Mutating a minibinder against a DUF4442 domain-containing protein

The target is a DUF4442 domain-containing protein from Gammaproteobacteria, possibly just one domain of it. Every structure and outcome described here is a computational prediction, and none has been measured.

Target sequence: MKNQLAKIVDKLQSKPKWLRGWLLDFALGSTIKFIGTAGLHCEELTQQRACFLLKNRKKVRNHIGTVHAAATSLVAETASGMVIGMNIPDDKTPVLKTMHIDYVKRSTGNLRAVATIEQAQIEQLHQVEKGDTVISVVVTDEAGVEPVECQMTWAWVPKRRG

Starting design: GKQVVTVTVTRDENGKVEKIELTVKDLDTGEERTYTRSDKDELEDIDDKELPKLVRELFKALMRYFGLSKLRPRMYSKDGQITIQIIIEDDDD

A model of the two together, with the target as the first chain:
């Protein structure tokens, strides 16, 4: 069953790609200030996959001109969180439990983060009241280099009864 | 911090979308940013009276997902403009 976010994103598929992306970027950046400040761009958002672009802009650079390590972690977290968000039941709250990132190579230019989720993980989100799962994120730079190895552990709990 | 987000859809006299404006204003600093699309060729296929409703629903779904405090989005209509105003509040200043 699709949650509310997935239903709305589906309805946006009927709109031109530029408008869908523009509205998603604006809505995400407005609801989460850190995302908006970094200027993350949603290139793809489905129930199986989330792809986000982080441009190497001055405000996200370290002193040597590459994307700051914190901004790199942000784009990976955002991709993983949004693919979870496309699947988590509306009556559950996601929590990022663990961020594991090894910075293994120097990056060049912009970064692109791709998070994927498997059907078994989606089933776990629906069937298990409280749990966690590891979302692997592939981050690539403009030269095709993977500057980080990262895994995001997302947990979930039932929403509190109001 | 408190932000006011505004989405304004302007239609011409034939009902076609003429302009879409996205504005975010930080009420603590007064800083405001506006993003506008008004290119006729880009907007030609967007004759969809549902767009303001879809934007409202997108913000509601995202705020629900992120667990943010929010009040009801307000929607205003005036002479070919439909404006959605959403107030986003977080715990810190």
């Amino acid at each position: 069953m699709k949650n509310q976010l997935a239903k709305i994103v589906d309805k946006l598929q009927s709109k031109p790609k530029w408008l869908r992306g523009w509205l998603l970027d604006f809505a995400l950046g407005s609801t989460i200030k850190f995302i908006g400040t970094a200027g993350l761009h949603c290139e793809e958002l489905t129930q199986q996959r989330a792809c986000f672009l982080l441009k190497n802009r001055k405000k996200v650079r370290n002193h040597i001109g590459t994307v700051h390590a914190a901004a790199t972690s942000l784009v990976a977290e955002t991709a993983s969180g949004m693919v979870i968000g496309m699947n988590i039941p509306d009556d559950k709250t996601p929590v990022l439990k663990t961020m594991h990132i090894d910075y293994v190579k120097r990056s060049t230019g912009n970064l692109r983060a791709v998070a994927t989720i498997e059907q078994a993980q989606i089933e776990q989100l629906h069937q298990v009241e409280k749990g966690d799962t590891v979302i692997s994120v592939v981050v690539t730079d403009e030269a095709g280099v993977e500057p980080v190895e990262c895994q995001m552990t997302w947990a979930w709990v039932p929403k509190r009864r109001g | 911090g408190k932000q006011v987000v505004t989405v304004t859809v302007t239609r011409d006299e034939n009902g076609k979308v003429e302009k879409i404006e996205l504005t975010v204003k930080d009420l603590d600093t007064g800083e405001e940013r506006t993003y506008t699309r008004s290119d006729k060729d880009e907007l030609e296929d967007i004759d969809d009276k549902e767009l303001p409703k879809l934007v409202r629903e997108l913000f509601k779904a995202l705020m629900r997902y992120f667990g943010l405090s929010k009040l009801r989005p307000r929607m205003y209509s005036k002479d070919g403009q439909i404006t959605i105003q959403i107030i986003i509040e977080d715990d810190d200043d």

The 93-residue minibinder sits against a largely helical surface of the target. Its second helix lays L54, L58, F59 and L62 across a hydrophobic patch that includes target I8, L12, L23 and A27, with binder L51 at one end and R64, Y65 and F66 at the other. The binder's strands cover target W22 and F26, while its first helix and the following loop meet target W18. Each round mutates the current lead, initially this design, and is compared with it.

Round 1. V7L and Y65S together leave the score about level. Binder Y65 hydrogen-bonds to the backbone of target G81 and nestles against target G85, I88 and P94, whereas serine only grazes this pocket. Binder position 7 goes from brushing target F26 to having no lasting contact. Binder R64 picks up contacts with target D90 and K159, which may offset the missing ring. The starting design remains the lead.

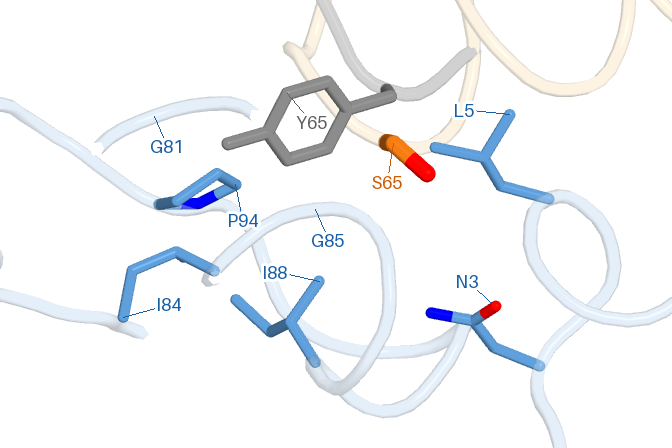
Y65S near target G81, G85, I88 and P94, with the old side chain gray, the new one orange and target residues blue. These views use one predicted model apiece and draw its polar contacts as dashes; some don't hold up in repeat predictions, and the text doesn't count them.

Round 2. With T23V and L68K, the design is neither superior nor inferior by the score. Binder position 23 only skims target F26 as either threonine or valine. Binder L68 rests on target T31, and the lysine gives up that contact, suggesting that this loop residue contributes little. Neither mutation is kept.

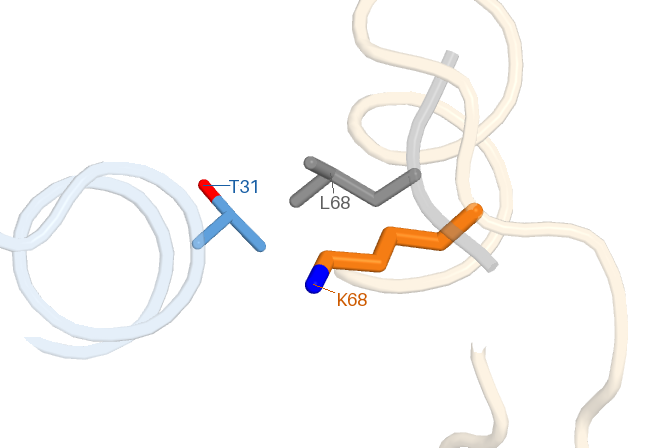
L68K beside target T31.

Round 3. V7L returns alongside R64F, and the pair is superior by the score. Binder R64 hydrogen-bonds to the backbone of target D90 but holds its positive charge near target K159. Phenylalanine gives up the bond, removes the like-charge pairing and lies against target Q4, D90 and K159. Since binder L7 makes no persistent contact, relief of repulsion and added packing at 64 are the likelier explanation, though R64F is not tested alone. Both mutations enter the lead.

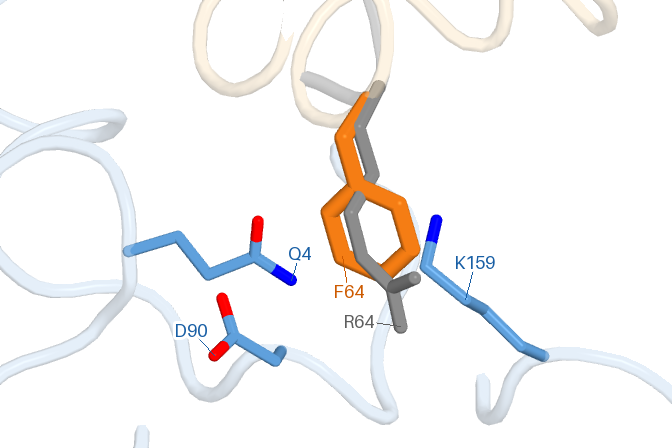
R64F among target Q4, D90 and K159.

Round 4. Y35S with I88L gives a design that the score rates superior. Binder Y35 leans on target W22 and F26; the smaller serine still touches both and adds a hydrogen bond to W22. Binder R33 now reaches target F26 and G29, perhaps using the room the ring leaves. Binder position 88 loses its faint contact with target S30 and T31. The contacts point toward the serine without isolating it, and both mutations carry forward.

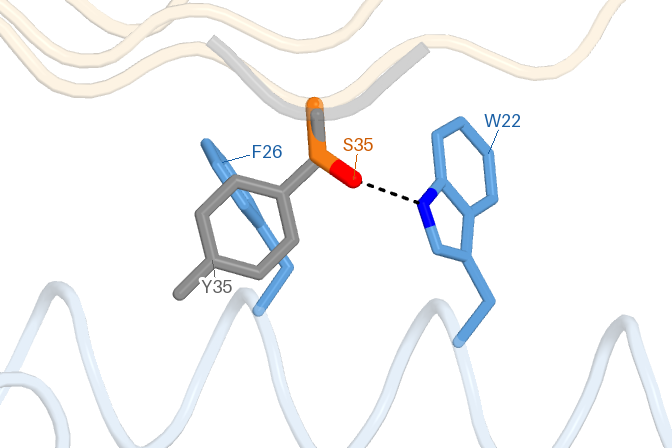
Y35S next to target W22 and F26.

Round 5. The combination of I20Q, L43E and L51M is far inferior by the score. Binder I20 and L43 both cover target W18, and neither glutamine nor glutamate does, although Q20 still meets target W22. At binder position 51, methionine lies against target L19 where leucine met L23. Stripping nonpolar cover from the large tryptophan ring is a plausible cause, but the shift at 51 could also matter. The lead is unchanged.

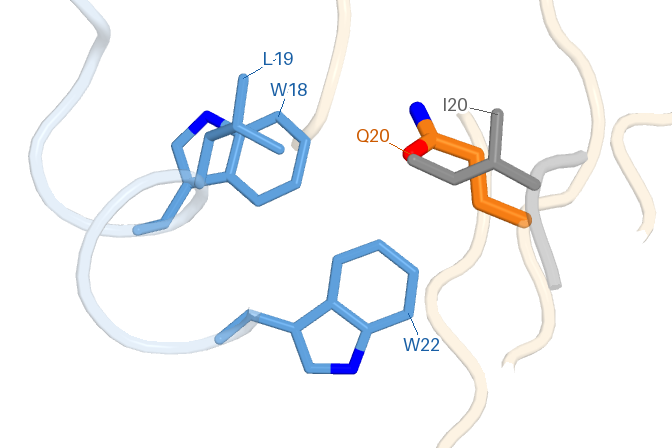
I20Q with target W18, L19 and W22.

Round 6. L43D, L51F and V55L yield a variant that is far inferior by the score. Aspartate at binder position 43 abandons target W18, and binder I46 loses that ring too. Binder F51 spans target L19 and L23, while position 55 stays only loosely in touch with L23. As in round 5, an acid at 43 accompanies a larger residue at 51, so lost cover and poor fit cannot be told apart. All three are dropped.

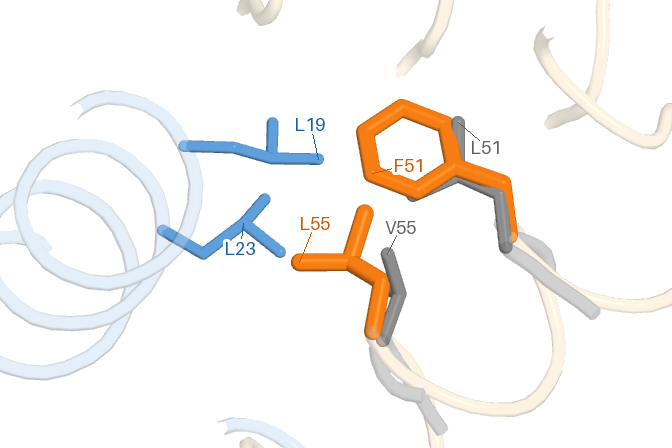
L51F and V55L facing target L19 and L23.

Round 7. I20W and V24Y make little difference to the score. Binder I20 contacts target W18 and W22, but the bulkier tryptophan merely brushes W22. Binder Y24 meets target F26 and S30, just as valine does. Binder L43 slips off target W18 while binder D45 gains a hydrogen bond to it, so losses and gains may cancel. The lead stands.

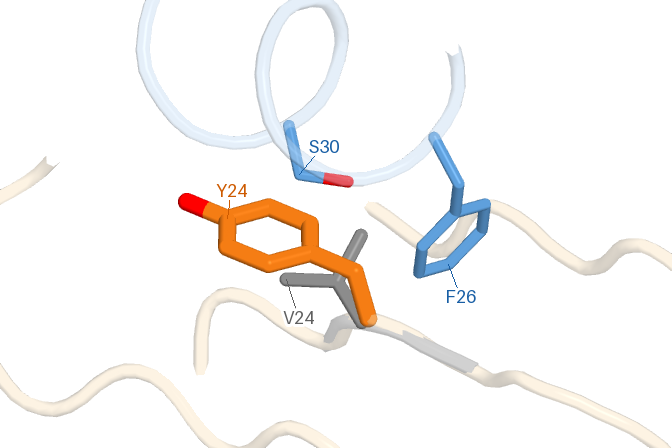
V24Y beside target F26 and S30.

Round 8. After R37K and K60M, the score is essentially unchanged. Lysine at binder position 37 lies along target W18 and W22 as arginine does, which makes sense because both have long aliphatic stems and positive tips that suit aromatic rings. Binder K60 hardly reaches target Q4, and methionine forms no stable contact. Neither is adopted.

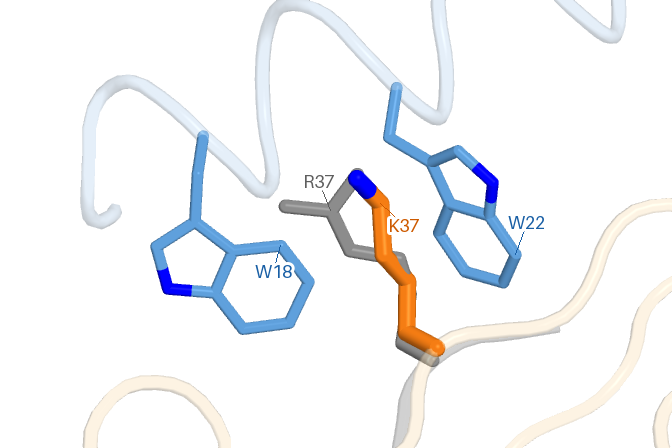
R37K against target W18 and W22.

Round 9. E42D paired with L51N proves far inferior by the score. Binder D42 keeps the glutamate's contact with target W18 and adds a hydrogen bond to it through the backbone. Binder L51, however, sits against target L23, and the polar asparagine only grazes target K15 and L19. Binder I20 also loses target W18. Losing the leucine's hydrophobic fit looks the likelier cause, and the lead keeps both original residues.

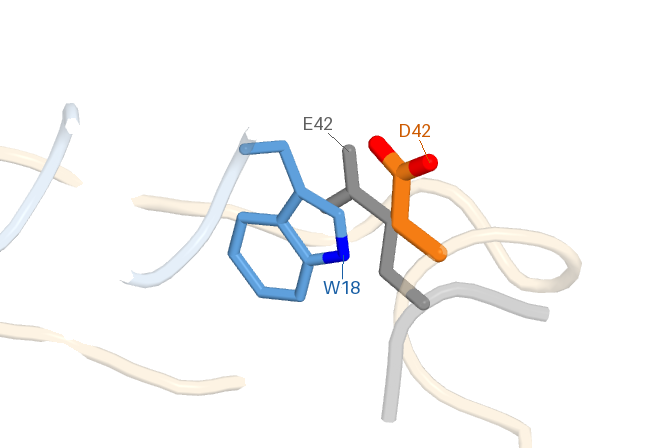
E42D at target W18.

Round 10. V55I and F64Y produce a near tie with the current lead. Isoleucine firms up binder position 55's weak contact with target L23. Binder Y64 retains the phenylalanine's contacts with target Q4, D90 and K159 and hydrogen-bonds to the D90 backbone. Either ring seems acceptable here, but the added contacts bring no clear predicted benefit, and the lead stays as it is.

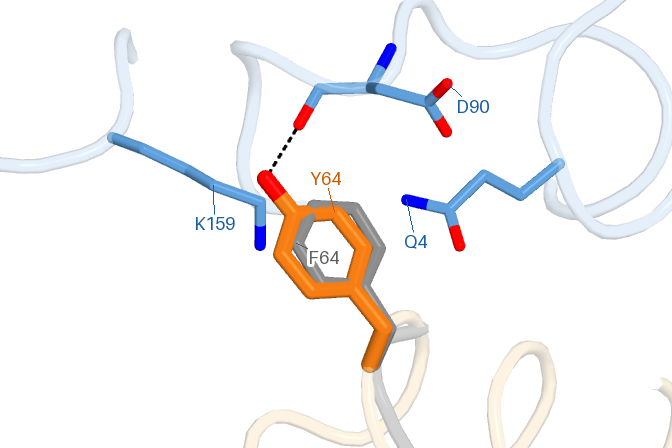
F64Y among target Q4, D90 and K159.

Round 11. K2T, R37V and E42L together score on a par with the lead. Binder position 2 stays off the target. Binder V37 still contacts target W18 and W22, and binder L42 still contacts W18. This suggests that the charges at 37 and 42 are dispensable, at least when removed together, so long as the rings stay covered. None is retained.

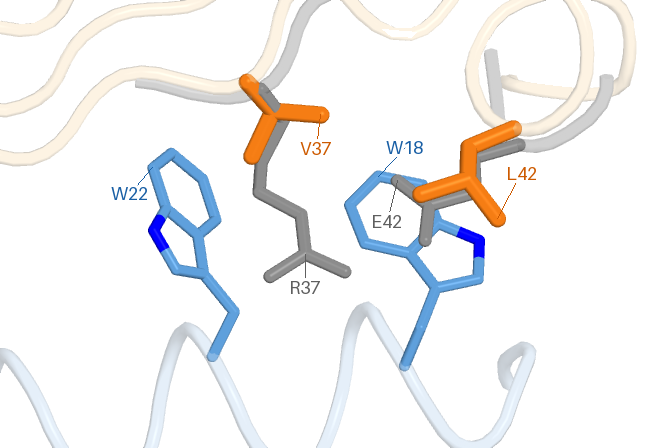
R37V and E42L beside target W18 and W22.

Round 12. L58D with F59W is far inferior by the score. The variant cannot be placed reliably on the target, so its contacts are unknown. In the lead, binder L58 is surrounded by target I8, L12, L23, L24 and A27, and binder F59 meets target F26, A27 and S30. Burying a carboxylate among such nonpolar groups would be costly, and tryptophan may crowd the neighboring site. Both are discarded.

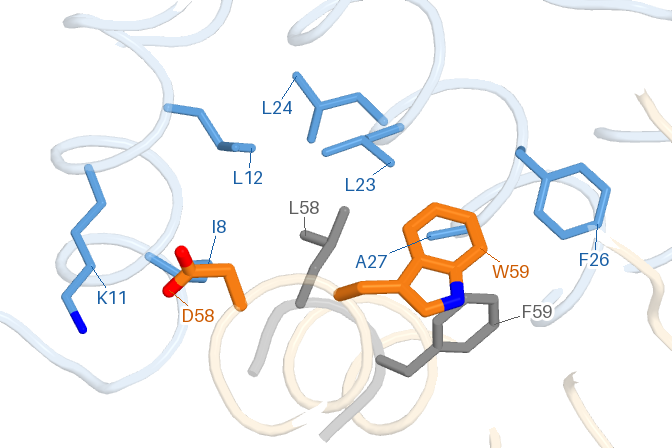
L58D and F59W laid onto the earlier design's pose, near target I8, L12, L23, L24, F26 and A27.

Round 13. L22R, R37V and I46G give a variant rated far inferior by the score. Again no trustworthy binding arrangement emerges. In the lead, binder L22 touches target W22 and F26, binder R37 touches target W18 and W22, and binder I46 touches target W18 and L19. R37V was tolerated in round 11. Glycine removes the side chain at 46 and may loosen the loop, a plausible cause, though the combination could be responsible. The lead is unaffected.

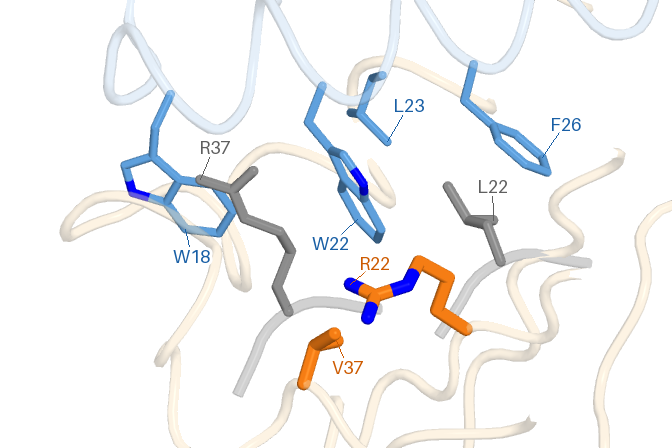
L22R and R37V laid onto the earlier design's pose, near target W18, W22, L23 and F26.

Round 14. D26E and L58V hold the score roughly steady. Binder E26 preserves the aspartate's salt bridge to target K33 and also lies against that lysine. Binder V58 keeps target I8, L12 and L23 but falls short of L24 and A27, while binder L54 and V55 close in on target L23. A smaller hydrophobic residue thus appears tolerable at 58. Neither mutation joins the lead.

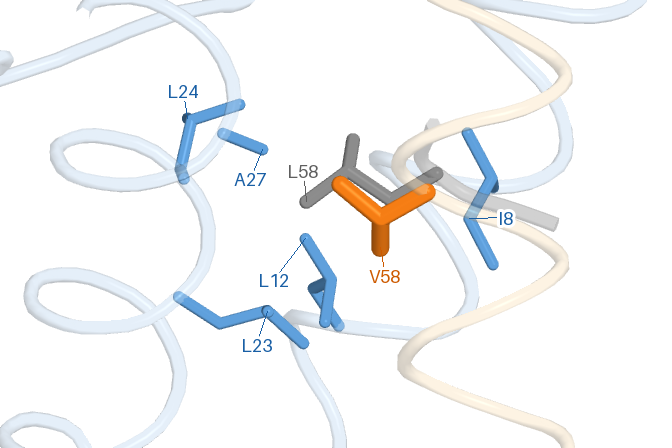
L58V within target I8, L12, L23, L24 and A27.

Round 15. L22F, E57M and F66E leave the design far inferior by the score. Binder F22 adds target L23 to the leucine's contacts with W22 and F26. Binder M57 still touches target I8 but cannot form the glutamate's salt bridge with target K11. Binder E66 keeps target I32 and loses L28 and T31. The broken ion pair and the acid on a mostly nonpolar patch are both reasonable suspects. The variant is set aside.

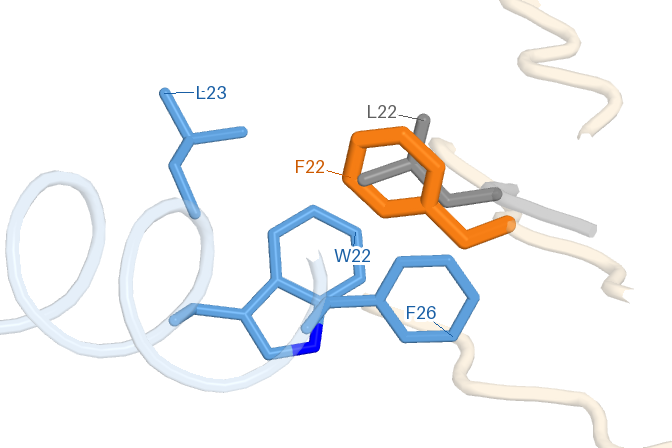
L22F with target W22, L23 and F26.

Round 16. By the score, L22V with F59Y is inferior to the lead. Binder V22 maintains contact with target W22 and F26. Binder Y59 hydrogen-bonds to target S30 and keeps A27, but loses the phenylalanine's contact with target F26. The new bond may not repay that loss, although the shorter residue at 22 could contribute too. Neither is carried forward.

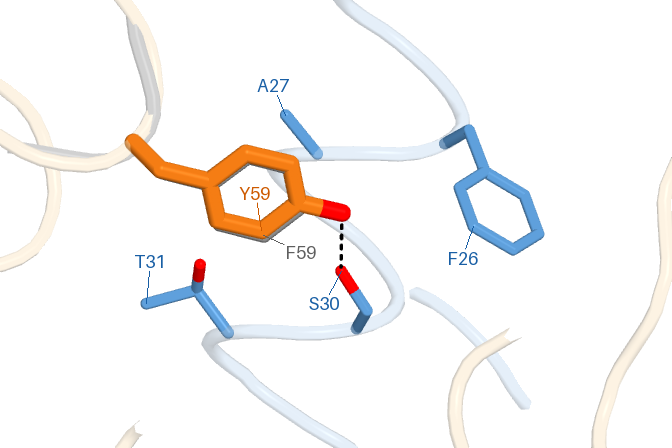
F59Y near target F26, A27, S30 and T31.

Round 17. K2T, L22R and S77D make a design that is superior by the score. Binder positions 2 and 77 lie off the interface before and after. Binder R22 keeps the leucine's contacts with target W22 and F26 and adds a hydrogen bond to the W22 backbone, while binder V5 and L7 settle onto target F26 and W22, respectively. An arginine that both packs and bonds is a likely, though not isolated, source of the gain. Its success here suggests that round 13 suffered from I46G or from that particular combination. All three mutations are kept.

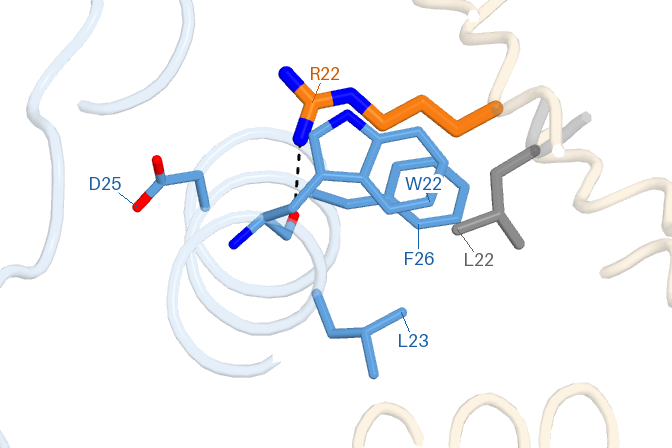
L22R beside target W22, L23, D25 and F26.

This last lead is the best design overall. It carries K2T, V7L, L22R, Y35S, R64F, S77D and I88L, is far superior to the start by the score, and has a confidently predicted interface.

Final design: GTQVVTLTVTRDENGKVEKIERTVKDLDTGEERTSTRSDKDELEDIDDKELPKLVRELFKALMFYFGLSKLRPRMYDKDGQITIQIILEDDDD

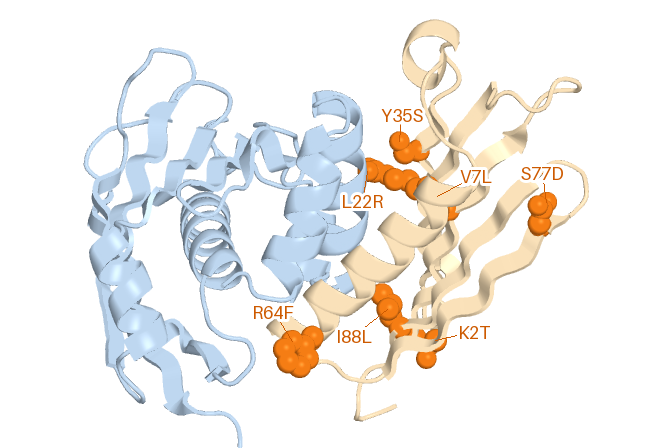
The final complex, with the target pale blue, the binder pale orange and side chains that differ from the start as orange spheres.

The predictions favor a binder that covers the target's hydrophobic helical face with well-fitted nonpolar side chains. That means leucine at binder position 51, leucine or valine at 58, and phenylalanine at 59 and 66, with binder L54 and L62 completing the surface. Target W18 appears to want nonpolar cover from binder L43 and I46, whereas 37 and 42 tolerate charged or aliphatic residues. Around target W22, the favored designs combine packing with hydrogen bonds from binder R22 and S35. Near target K159, they place an uncharged aromatic ring at binder position 64, and they retain acids at 26 and 57 opposite target K33 and K11.

The predictions argue against acids at binder positions 43, 58 and 66, glycine at 46, methionine at 57, larger rings at 59, and larger or polar replacements at 51. Each of these was tried alongside other mutations, so the individual blame remains an inference.